Mutating an antibody against a HigA family antitoxin

The target is a HigA family addiction module antitoxin from Faecalibaculum.

Target sequence (residues unprefixed): MESSKTYIAFQPGYYLQEYIEDREISEEELAEKMNVSVQYIKDLINGDAPMTRETSVKLECALGLSSGYWLRLEKGYQKRLKLVREENELEKREKPQ

Starting antibody Fv (heavy chain H:, light chain L:, each numbered sequentially): VH: EVQLVESGGGLVQPGGSLRLSCAASGFTSSPPMIHWVRQAPGKGLEWVGWIFDWSNLKDYADSVKGRFTISADTSKNTAYLQMNSLRAEDTAVYYCARIGLFPGYWGQGTLVTVSS VL: DIQMTQSPSSLSASVGDRVTITCRASQDLDFFIAWYQQKPGKAPKLLIYSAEFLQSGVPSRFSGSGSGTDFTLTISSLQPEDFATYYCQQLLTTPYTFGQGTKVEIK

All structures and outcomes here are computed predictions, not laboratory measurements.

Do H:L57I, H:R98L and L:L92F compromise binding relative to the starting baseline? H:L57 grazes M1 and S3, H:R98 forms a salt bridge with E18, and L:L92 rests against Y7. Yes, predicted binding suffers. No reliable pose emerges; losing the salt bridge is a plausible but unisolated cause.

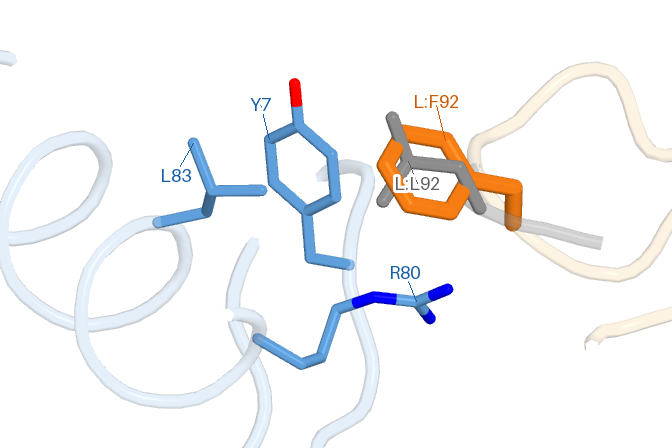
L:L92F with Y7, R80 and L83, showing the old side chain in gray, the new in orange and target residues in blue. The close-ups each come from a single predicted structure, whose polar contacts are dashed; the description keeps to bonds found in a majority of the models.

Which way do L:F32Y and L:L92M shift affinity? L:F32 lies against G76 and R80, and L:L92 against Y7. Neither way: predicted affinity is about unchanged, and the baseline stays. The tyrosine hydrogen-bonds to G76's backbone and the methionine's backbone to R80, perhaps offsetting lost packing, including that against Y7.

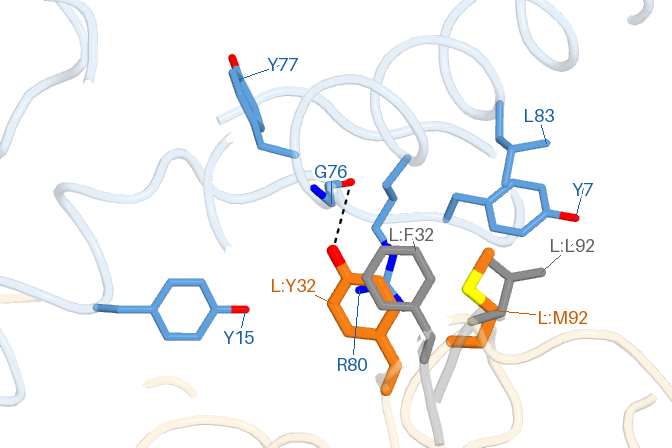
L:F32Y and L:L92M with Y7, G76 and R80.

What happens with H:M33I, H:F102K and L:T94I? H:M33 touches F10, H:F102 touches Y19 and L65, and L:T94 shares a backbone hydrogen bond with T6. Modelled binding decreases. The variant cannot be placed confidently, though lysine's charge may suit that hydrophobic patch poorly.

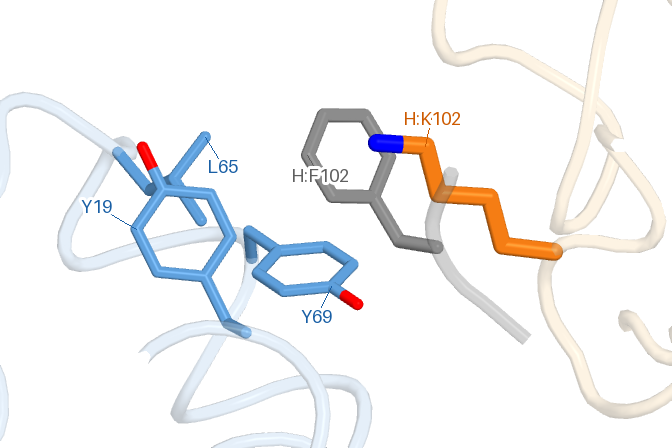
H:F102K laid onto the earlier design's pose, with Y19, L65 and Y69.

Is binding better after L:F31T, which removes a CDR-L1 ring lying against R72? Yes, it is predicted to be better, and this variant becomes the baseline. Threonine only brushes R72, while H:P103 gains contact with D22. The smaller side chain may let the antibody settle differently.

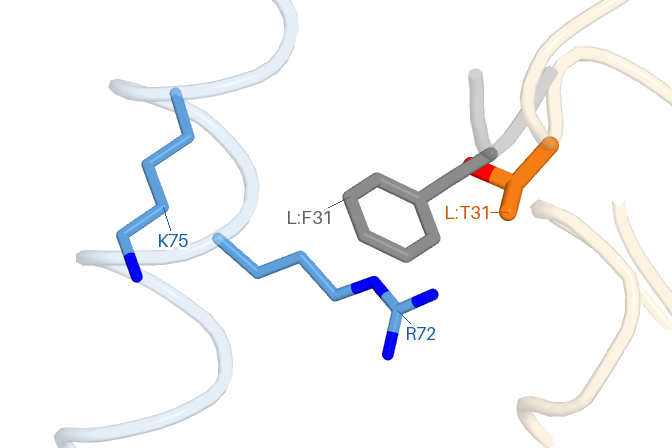
L:F31T with R72 and K75.

Do H:T28E and H:L101F compromise recognition? H:T28 contacts E21, while H:L101 sits against Y15 and L73. Yes, computed recognition is compromised. The glutamate finds no stable partner, possibly repelled by E21. Phenylalanine keeps leucine's partners, and H:P103 loses D22.

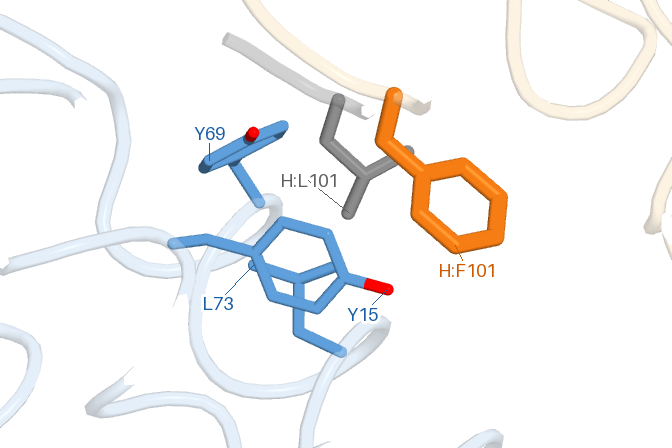
H:L101F with Y15, Y69 and L73.

Do the CDR-L3 mutations L:T94H and L:Y96Q compromise binding? L:T94 pairs with T6 backbone to backbone, and L:Y96 skims I8. Yes, predicted binding falls sharply. Without a trustworthy pose, contacts cannot explain the drop or assign it to either mutation.

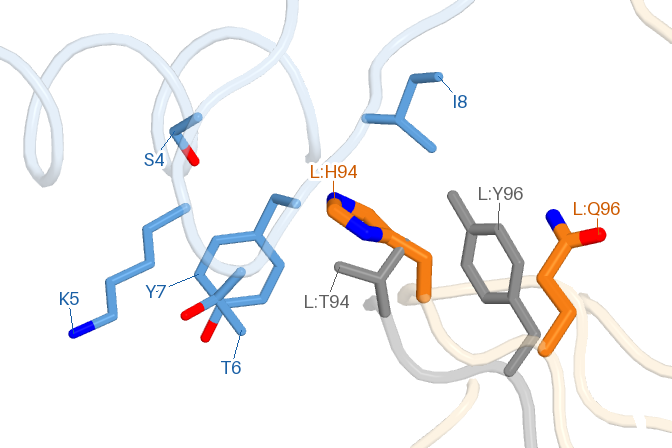
L:T94H and L:Y96Q with target residues S4 through I8.

In which direction does L:L91S move affinity, given that L:L91 hydrogen-bonds to R80 through its backbone? Downward: affinity is expected to drop. Serine keeps that bond, so local contacts do not explain the result, although H:L57 loses contact with M1 elsewhere.

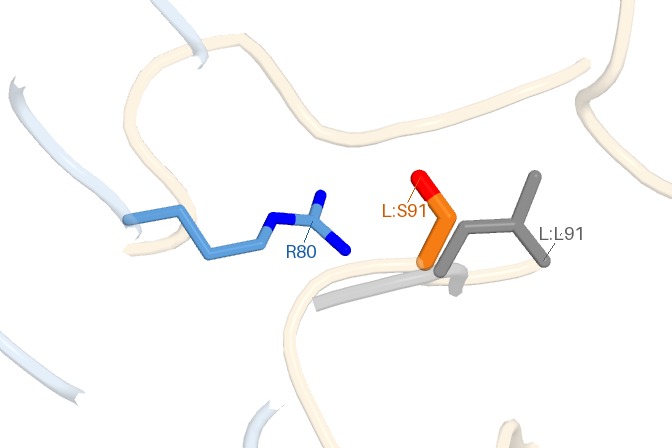
L:L91S with R80.

Suppose L:L92F comes alone, replacing the leucine against Y7: what happens? Predicted binding decreases. The ring keeps Y7 and reaches R80 and L83, and its backbone bonds to R80. Elsewhere, H:P32 gains Y14 while H:L57 loses M1. The richer local contacts do not account for the decline.

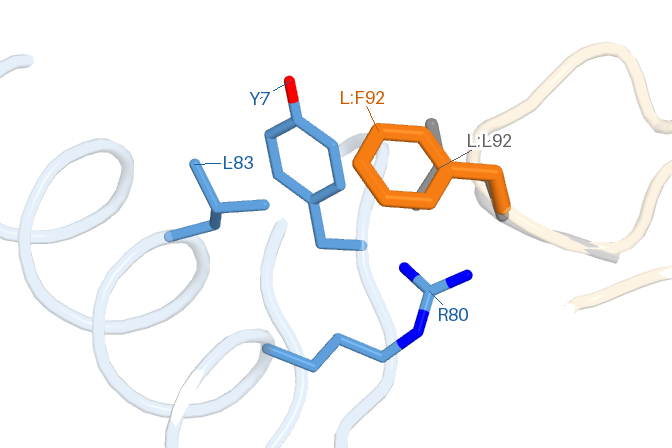
L:L92F with Y7, R80 and L83.

Is binding better with H:P32R, L:L92F and L:T94R? H:P32 has no consistent partner, L:L92 touches Y7, and L:T94 bonds to T6's backbone. No, modelled binding is about unchanged, so the baseline holds. H:R32 meets Y14 and hydrogen-bonds to Q17, L:F92 contacts R80 and L83, and L:R94 reaches I8 and the backbone of S4 and K5. The arginines may together offset the phenylalanine's cost.

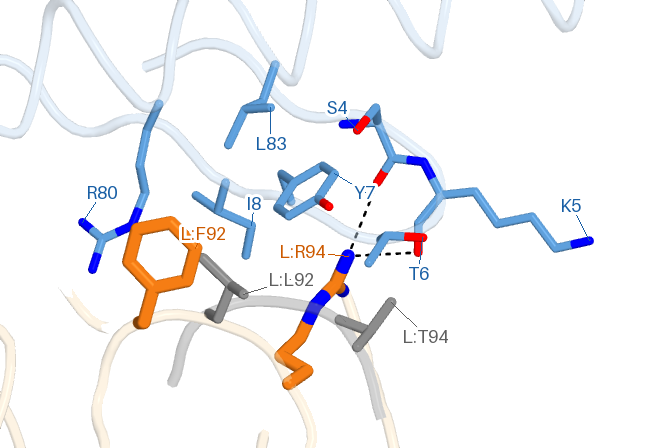
L:L92F and L:T94R with S4 through I8, R80 and L83.

Do H:P103N, L:F53Q and L:T94Q impair recognition? H:P103 touches D22, L:F53 lies against Y69 and R72, and L:T94 bonds to T6. Yes, predicted recognition is impaired. H:N103 hydrogen-bonds to E18 and L:Q94 to K5's backbone, but L:Q53 merely grazes L65, and H:R98 loses its E18 salt bridge. The new bonds probably cannot replace that bridge and the aromatic packing.

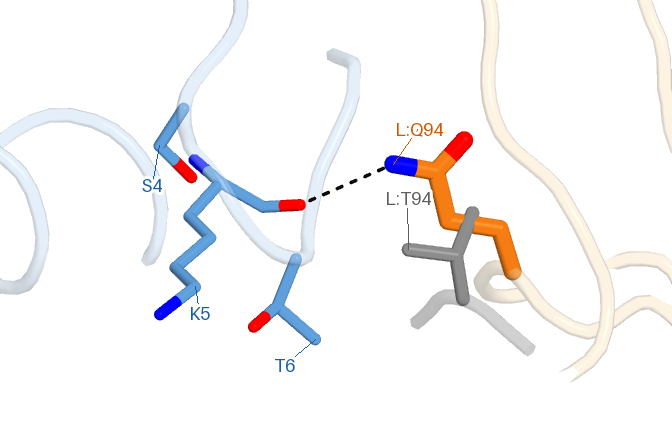
L:T94Q with S4, K5 and T6.

Do H:P32R, H:F102P and L:E52D compromise binding? H:P32 lacks a steady partner, H:F102 touches Y15, Y19, L65 and Y69, and L:E52 pairs with R72. No, the prediction is a large improvement, and all three enter the baseline. H:R32 lies against E18 and forms salt bridges with E21 and D22, H:P102 retains L65 and Y69, and L:D52 keeps the R72 bridge. Matching the acidic patch and stiffening CDR-H3 may both help, but no mutation is isolated.

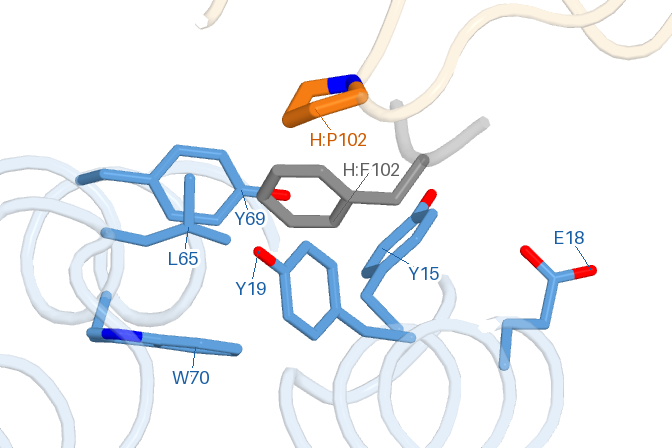
H:F102P with Y15, Y19, L65 and Y69.

Which way does affinity go with H:Y105H and L:L92F? H:Y105 rests on D22, while L:L92 now only brushes Y7, R80 and L83. Neither way: computed affinity stays about level, and neither mutation is kept. Phenylalanine engages K79, R80 and L83, but histidine scarcely reaches D22 and H:R32 loses its E21 bridge, so gains and losses may cancel.

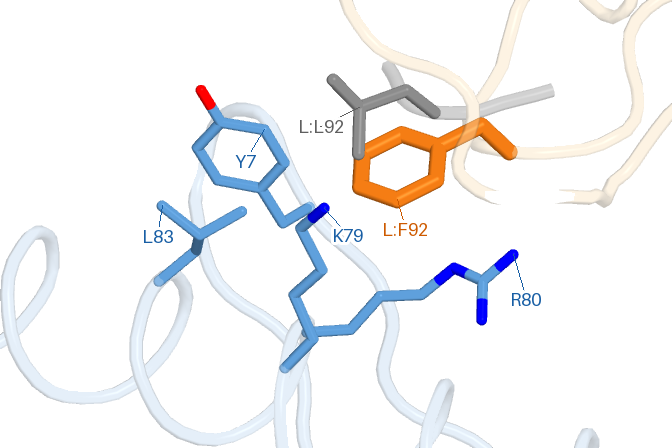
L:L92F with Y7, K79, R80 and L83.

What happens when H:P31V replaces a CDR-H1 proline that lightly touches Y14 and E18? Predicted binding decreases. Valine makes no lasting contact. So small a contact change explains little; proline may instead help shape the loop.

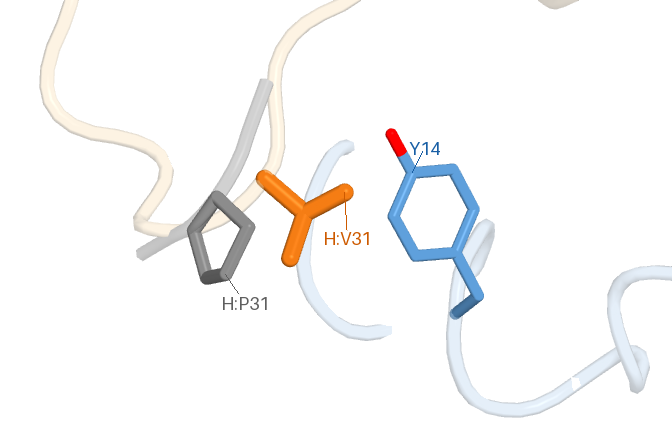
H:P31V with Y14.

Is binding better after L:L92F and L:T94R? L:L92 skims Y7, R80 and L83, and L:T94 bonds to T6's backbone. Yes, modelled binding is better, and both join the baseline. L:F92 nestles against Y7, K79, R80 and L83, its backbone bonding to R80. L:R94 touches I8 and hydrogen-bonds to the backbone of S4 and K5, whose carbonyls plausibly suit arginine. Since this pair brought no gain in an earlier combination, its benefit probably depends on the surrounding design.

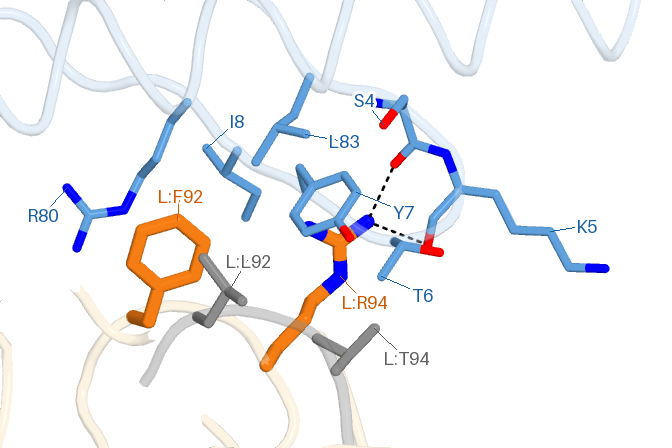
L:L92F and L:T94R with S4 through I8, R80 and L83.

Do H:P31K, H:S55Y and L:L91S compromise recognition? Neither heavy-chain residue now holds a steady contact, and L:L91's backbone bonds to R80. No, predicted recognition is essentially unaffected, and the baseline remains. Lysine grazes Y14, tyrosine meets M1, and serine keeps the R80 bond. Elsewhere, a new bridge from H:R32 to E18 may help balance lost bonds to Y69 and K75.

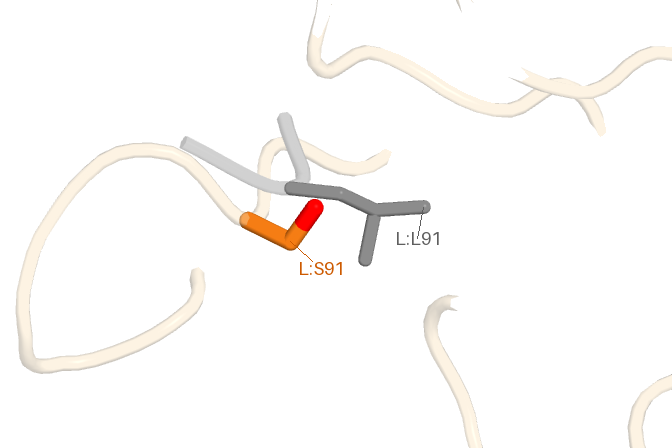
L:L91S, with no target residue near enough to draw.

The best design carries H:P32R, H:F102P, L:F31T, L:E52D, L:L92F and L:T94R, and is predicted to bind far better than the start.

Its sequence is: VH: EVQLVESGGGLVQPGGSLRLSCAASGFTSSPRMIHWVRQAPGKGLEWVGWIFDWSNLKDYADSVKGRFTISADTSKNTAYLQMNSLRAEDTAVYYCARIGLPPGYWGQGTLVTVSS VL: DIQMTQSPSSLSASVGDRVTITCRASQDLDTFIAWYQQKPGKAPKLLIYSADFLQSGVPSRFSGSGSGTDFTLTISSLQPEDFATYYCQQLFTRPYTFGQGTKVEIK

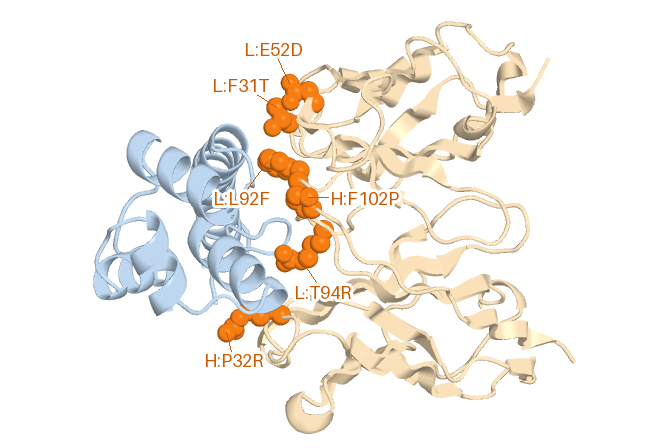
The final complex, with the target pale blue, the binder pale orange and side chains differing from the start as orange spheres.

For this target, the predictions favor complementary charges: arginines at H:32 and H:98 facing E18, E21 and D22, and aspartates at L:28, L:30 and L:52 facing K79, K75 and R72. They favor hydrophobic packing from H:L101, H:P102, L:Y49 and L:F53 around Y69, with further rings at H:50 and H:52 against F10 and at L:32 against R80. A small threonine is preferred to phenylalanine at L:31. CDR-L3 contributes hydrogen bonds to R80 and the target's N-terminal backbone, with L:F92 and L:R94 favored together in the final setting.

The predictions discourage L:L92F, L:L91S and H:P31V as lone mutations. Less certainly, because these changes came in groups, they argue against removing H:R98 or the L:F53 ring, placing glutamate at H:28 or lysine at H:102, and combining L:T94H with L:Y96Q. Extra contacts alone do not ensure better predicted binding.